A binder for this site on an ABM domain-containing protein has to suit two kinds of surface at once. One is an extended, largely nonpolar strand near the target's amino terminus. The other is a helical region rich in acidic, basic and polar side chains, which are costly to bury without suitable partners.

Target sequence: MSAVVLPEPDADESGPYTHLGFAKAKPGHEEAVEELILGLVGPLRAESGCVEFHVHRDRADRSSFVIYEMFRSKAELEEHLGMQYVHDFRRDIQPHVEGPLRQQFLRMCSTHPAVGE

Starting minibinder, 65 residues: MKFSKEELKELLLEYPDDAAEIARKYFNEVLGIDVDEDDYVFVIISSSNFIISADTKNGFKEYKV

Modelled complex:
């Protein structure tokens, strides 16, 4: 599956736009998946719209990864998702994962200290 | 099959699991951009923007609907 649907923020919403990505590595591909995801850290955090970007591996299941990303707005996440290096990542990770990455988009109900400063 | 920008948007919203195939047809049939079955295709769907993109033999192509 090669699509992402970006839900519209609520009319009264302010603050950053949060995206969680969930990747499941094929057996024996865990290090390849980690390397590809970690390759995003530099360029992604260099984007002016990036508030946070963190890569996690599940403590109990070494094949499961959680990508946490937060952008200043839906529009800046949208711009990010359209970049060449992100497109290349989506293509390059496909052989190493079981199925498409599951995605979740969240409304922040609290304030973020860096954005609220 | 001919389809308009509005038909593309309707299909992408209704069938997001088929989005790559829908977008591939639009590239070939409407935009005249050669995107074959092995070319990687991605679609971004939002209320304000629909973006289709593909790796083609002639490079990366991106189109905002």
């Amino acid at each position: 599956m090669s699509a992402v649907v970006l839900p519209e923020p609520d009319a009264d919403e302010s603050g950053p736009y949060t995206h969680l990505g969930f990747a499941k590595a094929k057996p024996g591909h865990e290090e390849a998946v980690e390397e590809l995801i970690l390759g995003l850290v530099g360029p992604l955090r260099a984007e002016s719209g990036c508030v946070e970007f963190h890569v996690h591996r599940d403590r109990a299941d070494r094949s499961s990864f959680v990508i946490y990303e937060m952008f200043r707005s839906k529009a800046e996440l949208e711009e990010h998702l359209g970049m060449q290096y992100v497109h290349d990542f989506r293509r390059d990770i496909q052989p190493h994962v079981e199925g498409p990455l599951r995605q979740q988009f969240l409304r922040m109900c609290s304030t973020h200290p860096a954005v609220g400063e | 099959m001919k389809f308009s920008k509005e038909e593309l948007k309707e299909l992408l919203l209704e069938y997001p699991d088929d989005a790559a195939e829908i977008a591939r047809k639009y590239f070939n049939e409407v935009l005249g951009i050669d995107v074959d079955e092995d070319d990687y295709v991605f679609v971004i769907i939002s209320s304000s923007n629909f973006i289709i993109s593909a790796d083609t033999k002639n490079g990366f192509k991106e189109y905002k609907v």

All structures here are computer models, and effects on binding are predicted from them, not measured.

In the starting design, the binder's first strand pairs with the target's strand through backbone hydrogen bonds. The following loop reaches the target's Glu8 and Glu78, while the binder's Tyr40, Ser53, Asp55 and Phe60 gather around the target's His87. Each variant changes the best binder so far, called the incumbent, and is compared with it.

## Variant 1: position 49

This variant has serine in place of Asn49, a loop residue that lies against the target's Glu78 and hydrogen-bonds to it. With this change, the binder is predicted to bind about as well, and the incumbent stays. Serine keeps the hydrogen bond but loses the packing, suggesting that asparagine's extra bulk adds little.

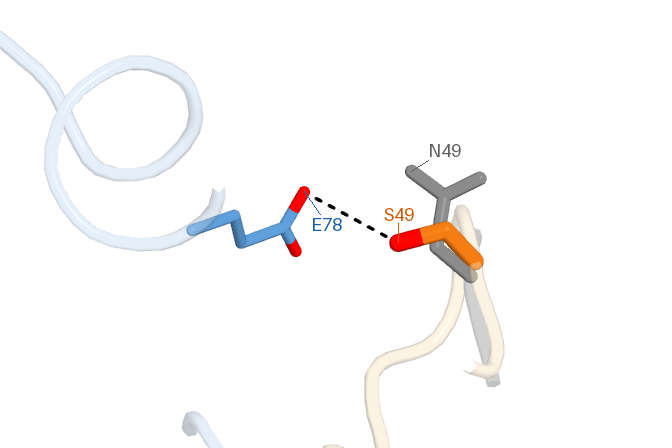
Serine (orange) in place of the binder's Asn49 (gray), with the target's Glu78 in blue. Dashes in these pictures mark polar contacts in a single prediction; only those that persist from model to model count as bonds in the text.

## Variant 2: position 43

Aspartate goes in place of Val43, a first-strand residue that touches the target's Ala3 and pairs with the backbone of Ser2 and Val4. Computationally, binding compares unfavorably with the incumbent's, so valine stays. No reliable bound arrangement emerges. Aspartate is a poor strand former, and its charge may be unwelcome where backbones must shed water to pair.

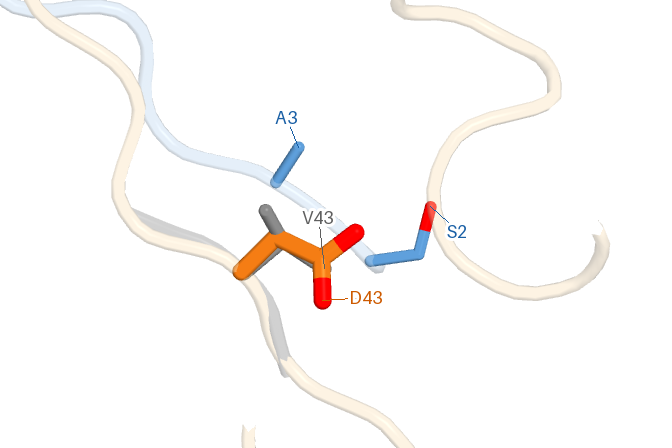
Aspartate in place of Val43, with the target's Ser2 and Ala3.

## Variant 3: positions 46 and 47

The loop receives histidine in place of Ser46, which hydrogen-bonds to the target's Glu78, and arginine in place of Ser47, which touches and hydrogen-bonds to the target's Glu8. Together they are a predicted setback for binding and are dropped. The binder's placement becomes uncertain. Basic groups might seem suited to glutamates, but one or both larger side chains may fit poorly.

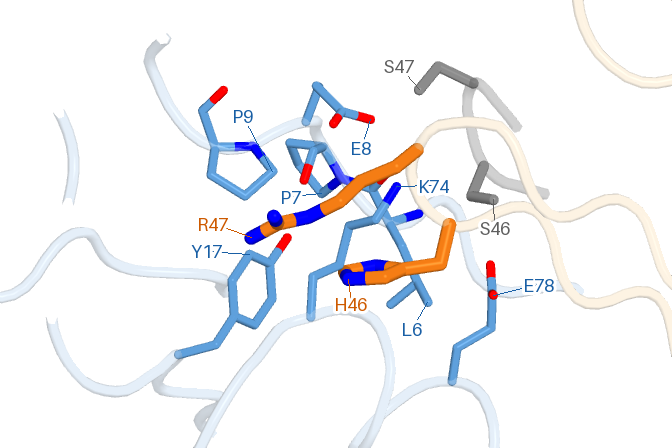
Histidine and arginine in place of Ser46 and Ser47, overlaid on the earlier pose near the target's Glu8, Lys74 and Glu78.

## Variant 4: positions 12 and 44

Proline goes in place of Leu12, a first-helix residue with no lasting target contact, and valine in place of Ile44, which rests on the target's Val4 and Leu81. The predicted outcome is a more stable complex, and this variant becomes the incumbent. Val44 meets the target's Leu6 and Leu81, and the binder's Phe42 now reaches Leu81 too. A smaller strand-forming residue may let this nonpolar cluster settle, though proline could also contribute.

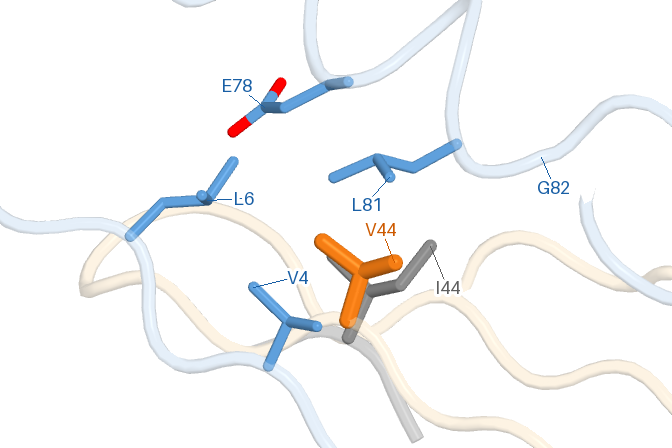
Valine in place of Ile44, with the target's Val4, Leu6 and Leu81.

## Variant 5: positions 54 and 60

This variant has glutamine in place of Ala54, which grazes the target's His87, and aspartate in place of Phe60, which lies against the target's Gln84 and His87. Set against the incumbent, its predicted binding is far inferior, and it is discarded. No dependable complex is modelled. Trading an aromatic face for a charge is a plausible cause, but glutamine may share the blame.

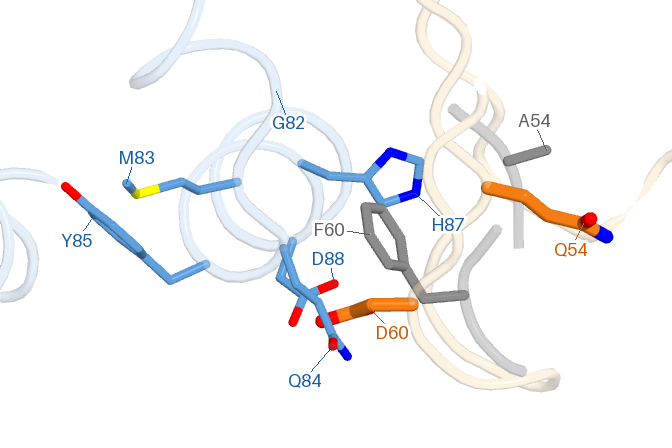
Glutamine and aspartate in place of Ala54 and Phe60, overlaid on the earlier pose near the target's Gln84, His87 and Asp88.

## Variant 6: position 53

The second strand receives lysine in place of Ser53, which touches and hydrogen-bonds to the target's His87. With lysine there, the binder is expected to bind far worse, so the incumbent stands. The model cannot place this variant with confidence. A long, charged side chain probably lacks room so close to the target's helical surface.

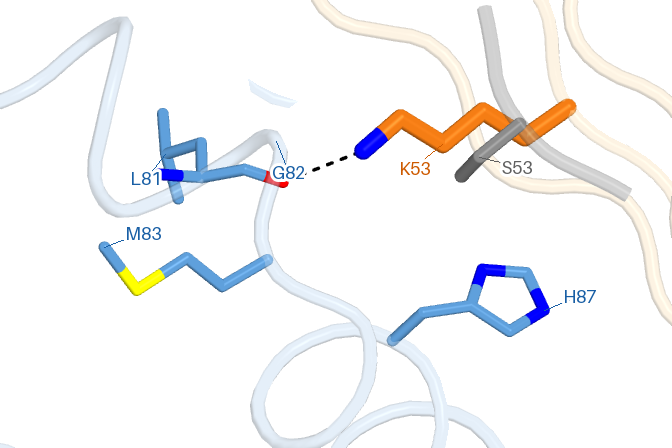
Lysine in place of Ser53, with the target's Leu81, Gly82, Met83 and His87.

## Variant 7: positions 46 and 54

Asparagine goes in place of Ser46, here hydrogen-bonded to the target's Lys74 and Glu78, and glutamine in place of Ala54, which only brushes the target's His87. Computed binding compares very unfavorably with the incumbent's, and neither change is kept. The bound geometry is unresolved. Both positions may need small residues, although neither change is tested alone.

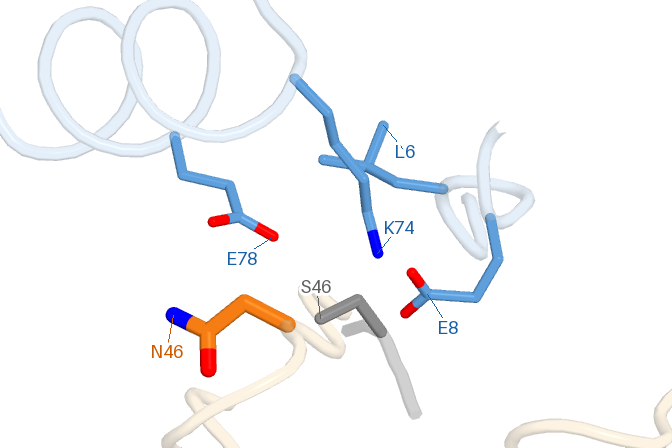
Asparagine in place of Ser46, with the target's Glu8, Lys74 and Glu78.

## Variant 8: positions 20 and 55

Glutamine appears in place of both Ala20 and Asp55. Ala20 skims the target's Ser2, while Asp55 hydrogen-bonds to the target's His87 and forms a salt bridge with its Arg91, close to its like-charged Asp88. The pair is a large predicted setback and is dropped. No trustworthy pose results. Losing the salt bridge may outweigh any relief from repulsion, though the change at position 20 could also matter.

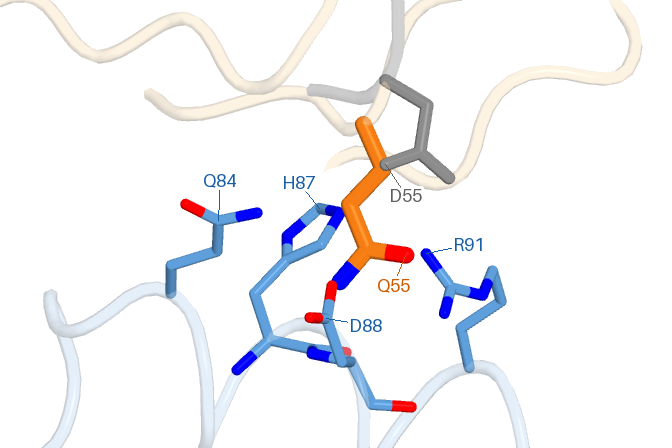
Glutamine in place of Asp55, overlaid on the earlier pose near the target's His87, Asp88 and Arg91.

## Variant 9: position 53

This variant has threonine in place of Ser53, which sits against the target's His87 and hydrogen-bonds to it. The change is predicted to stabilize the complex and is carried forward. Threonine keeps those contacts and also meets the target's Gly82, while the binder's Asp55 settles against His87. The added methyl group probably fills a small space beside the glycine without sacrificing the hydroxyl.

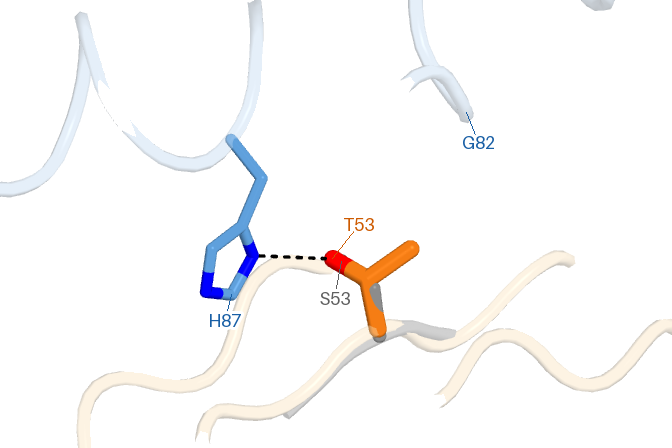
Threonine in place of Ser53, with the target's Gly82 and His87.

## Variant 10: positions 46 and 62

Aspartate goes in place of Ser46, a hydrogen-bond partner of the target's Glu78, and glutamine in place of Glu62, which rests on the target's Gly82. Beside the incumbent, this variant's modelled binding is far inferior, and it is set aside. Asp46 forms a salt bridge with the target's Lys74 but lies near its Glu8 and Glu78, and the binder's Ser48 loses its hydrogen bond to Lys74. Gln62 only skims the target's Gly82 and Met83. Repulsion at the loop is a likely contributor.

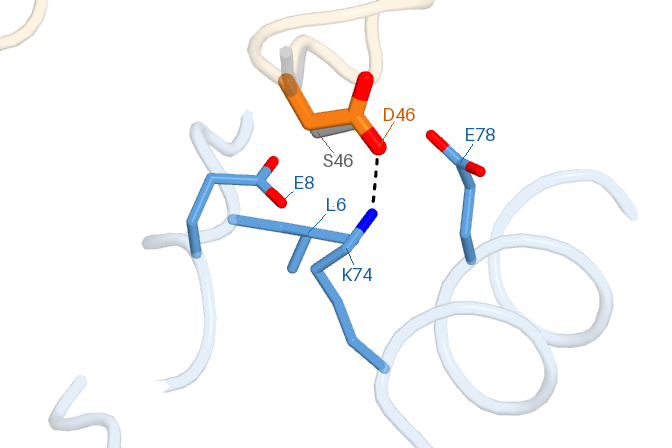
Aspartate in place of Ser46, with the target's Glu8, Lys74 and Glu78.

## Variant 11: positions 45 and 64

Tyrosine appears in place of both Ile45 and Lys64. Ile45 touches the target's Val5 and pairs with the backbone of Val4 and Leu6, while Lys64 forms a salt bridge with the target's Glu79. With both tyrosines, the binder is predicted to bind worse, and the incumbent stays. Tyr45 preserves the strand contacts, but Tyr64 scarcely reaches Glu79. The lost salt bridge is the simplest explanation, though packing also shifts elsewhere.

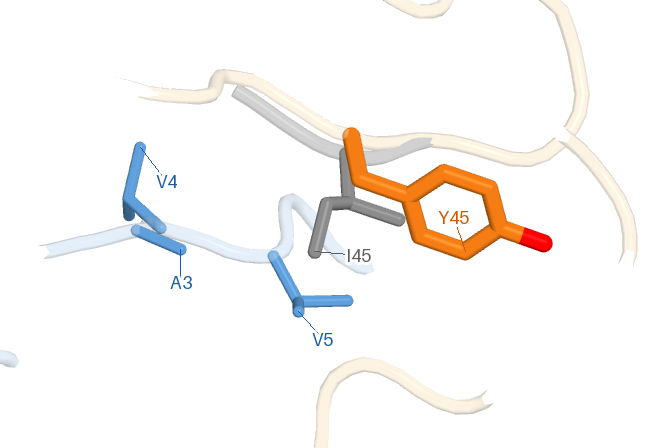
Tyrosine in place of Ile45, with the target's Ala3, Val4 and Val5.

## Variant 12: position 42

The first strand receives aspartate in place of Phe42, which spans the target's Ser2, Ala3, Val4, Leu81 and Arg90. Computationally, this variant binds far less favorably, so phenylalanine remains. Aspartate hydrogen-bonds to Ser2 and forms a salt bridge with Arg90, but loses Ala3, Val4 and Leu81. The new polar bonds apparently cannot replace a ring that links the target's strand and helical region.

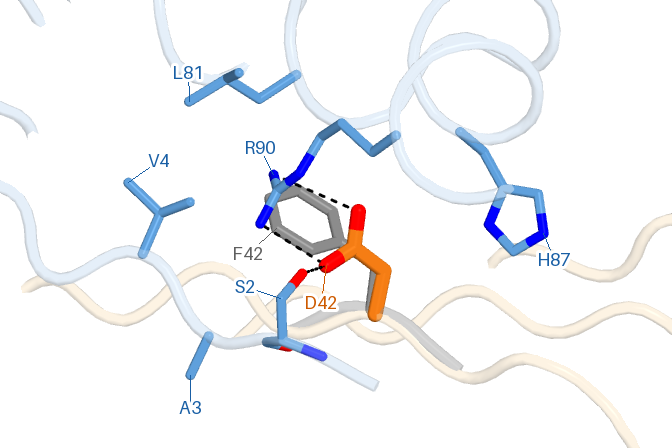
Aspartate in place of Phe42, with the target's Ser2, Val4, Leu81 and Arg90.

## Variant 13: positions 30 and 62

Threonine goes in place of Val30, a second-helix residue without persistent target contact, and lysine in place of Glu62, which lies on the target's Gly82. Introduced together, they are a predicted improvement for binding and join the incumbent. Lys62 still touches Gly82 and adds a salt bridge with the target's Glu79. Reversing the charge near that acid plausibly helps, although threonine's share is unknown.

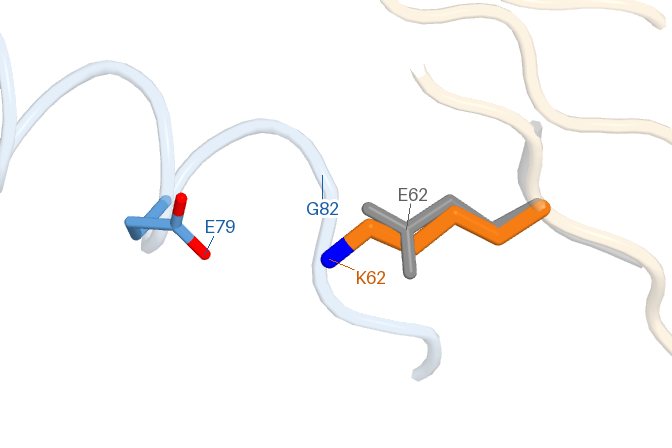
Lysine in place of Glu62, with the target's Glu79 and Gly82.

## Variant 14: positions 40 and 53

This variant has glutamine in place of Tyr40, which contacts the target's Ser2, His87, Arg90 and Arg91, and serine in place of Thr53, which touches the target's Gly82 and hydrogen-bonds to His87. The predicted outcome is a much less stable complex, and both changes are dropped. Gln40 hydrogen-bonds to His87 and Arg91 but loses Ser2 and Arg90, while Ser53 keeps His87 but loses Gly82. Added hydrogen bonds seem a poor exchange for this packing.

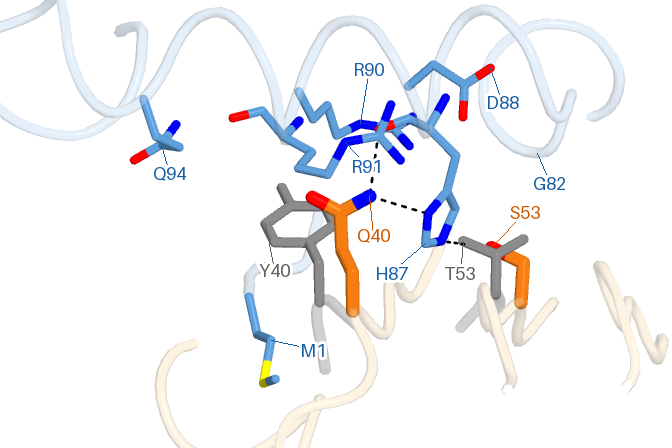
Glutamine and serine in place of Tyr40 and Thr53, with the target's Gly82, His87, Arg90 and Arg91.

## Variant 15: positions 47 and 50

Lysine goes in place of Ser47, which hydrogen-bonds to the target's Glu8 through both backbone and side chain, and valine in place of Phe50, which has no regular target contact. Set against the incumbent, this variant has superior predicted binding and takes over. Lys47 lies against Glu8 and keeps the backbone bond, but loses the side-chain bond. No salt bridge appears, so the contacts leave the gain unexplained. Longer-range attraction or an effect of valine on the binder's sheet is possible.

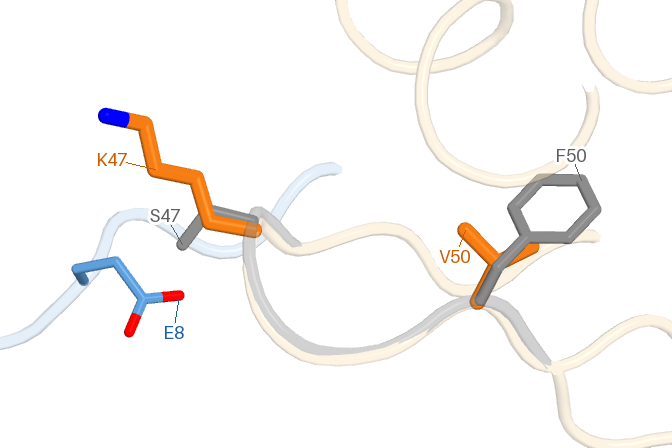
Lysine and valine in place of Ser47 and Phe50, with the target's Glu8.

## Variant 16: position 55

The second strand receives glutamate in place of Asp55, which hydrogen-bonds to the target's His87 and pairs with its Arg91, near its Asp88. With glutamate there, the binder is expected to bind far worse, so aspartate stays. Glu55 hydrogen-bonds to the target's Gln84 and, through backbone, to His87, but loses the Arg91 salt bridge while remaining near Asp88. The binder's Lys64 also loses its bridge to the target's Glu79. Since the charge is unchanged, side-chain length probably matters here.

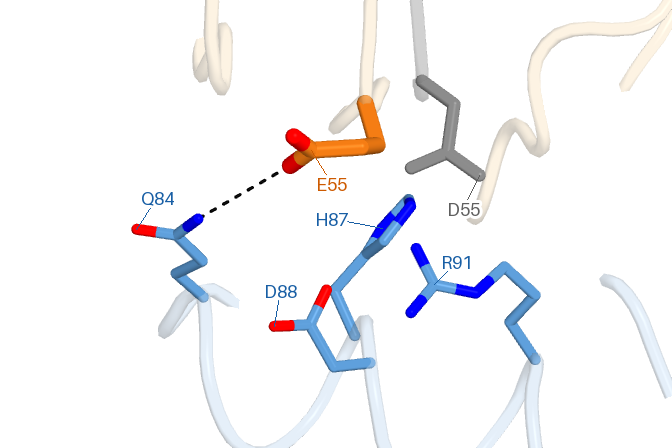
Glutamate in place of Asp55, with the target's Gln84, His87, Asp88 and Arg91.

## Variant 17: position 40

This variant has only glutamine in place of Tyr40, which lies against the target's His87, Arg90 and Arg91 and hydrogen-bonds to its Met1 backbone. Computed binding compares unfavorably with the incumbent's, and tyrosine is retained. Gln40 keeps His87 and Arg91 and hydrogen-bonds to the target's Gln94, but loses Met1 and Arg90. The binder's Phe42 also trades the target's Ala3 and Val4 for His87 and Arg91, suggesting that tyrosine helps position its neighbor.

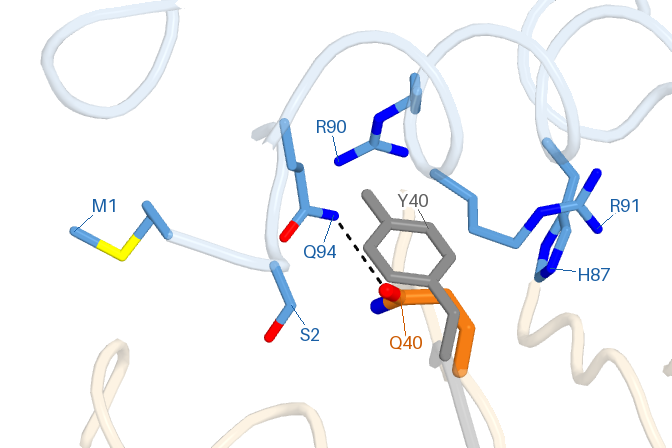
Glutamine in place of Tyr40, with the target's Met1, His87, Arg90, Arg91 and Gln94.

## Variant 18: position 26

The second helix receives phenylalanine in place of Tyr26, which makes no sustained contact with the target. Removing the hydroxyl is a predicted improvement for binding, and the change is kept. Phe26 makes no lasting contact either, but the binder's Val41 gains a backbone hydrogen bond to the target's Ser2. The effect is presumably indirect, perhaps through the binder's internal packing.

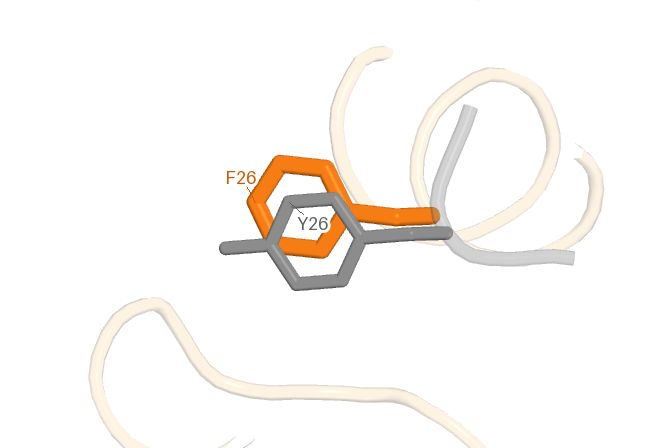
Phenylalanine in place of Tyr26, with no target residue near enough to draw.

## Variant 19: positions 55 and 62

Phenylalanine goes in place of Asp55, the partner of the target's His87 and Arg91, and glycine in place of Lys62, which rests on the target's Gly82. The pair is predicted to destabilize the complex greatly, and the incumbent stands. No convincing bound structure emerges. Phenylalanine cannot form aspartate's salt bridge, and glycine may loosen the third strand, so either could be responsible.

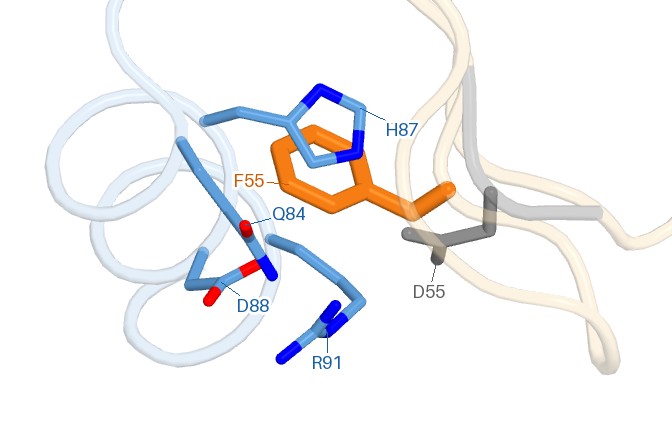
Phenylalanine in place of Asp55, overlaid on the earlier pose near the target's His87, Asp88 and Arg91.

## What the target asks of a binder

The best design overall is variant 18: MKFSKEELKELPLEYPDDAAEIARKFFNETLGIDVDEDDYVFVVISKSNVIITADTKNGFKKYKV

Its predicted binding is far better than the starting design's, and its interface is modelled with confidence. It carries forward Pro12, Phe26, Thr30, Val44, Lys47, Val50, Thr53 and Lys62.

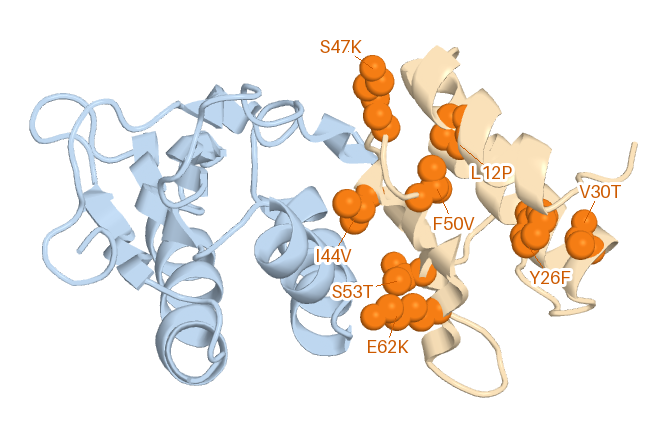
The final complex, with the target in pale blue, the binder in pale orange and the side chains that differ from the start as orange spheres.

Along the target's strand, the predictions favor backbone pairing through the binder's Val43 and Ile45, supported by nonpolar side chains. Phe42 links that strand to the target's Leu81 and Arg90, and a compact valine at binder position 44 fits against the target's Leu6 and Leu81. Aspartate at position 42 or 43 is disfavored.

Around the target's His87, they favor aromatic surfaces combined with short polar residues. In the binder, that means tyrosine at 40, threonine at 53 and aspartate at 55, where even glutamate misses the target's Arg91. Phenylalanine at 60 probably belongs in this group, though it is never changed alone.

Near the target's Glu8, Glu78 and Glu79, the favored binder keeps a small, neutral hydrogen-bonding residue at 46, accepts asparagine or serine at 49, and carries lysines at 47, 62 and 64. Except at 49, this evidence comes from paired changes, and in the final model the salt bridge to Glu79 comes from Lys64 and no longer from Lys62. Overall, the predictions argue against bulk or negative charge at 46, a long charged side chain at 53, and giving up aromatic packing for extra polar bonds.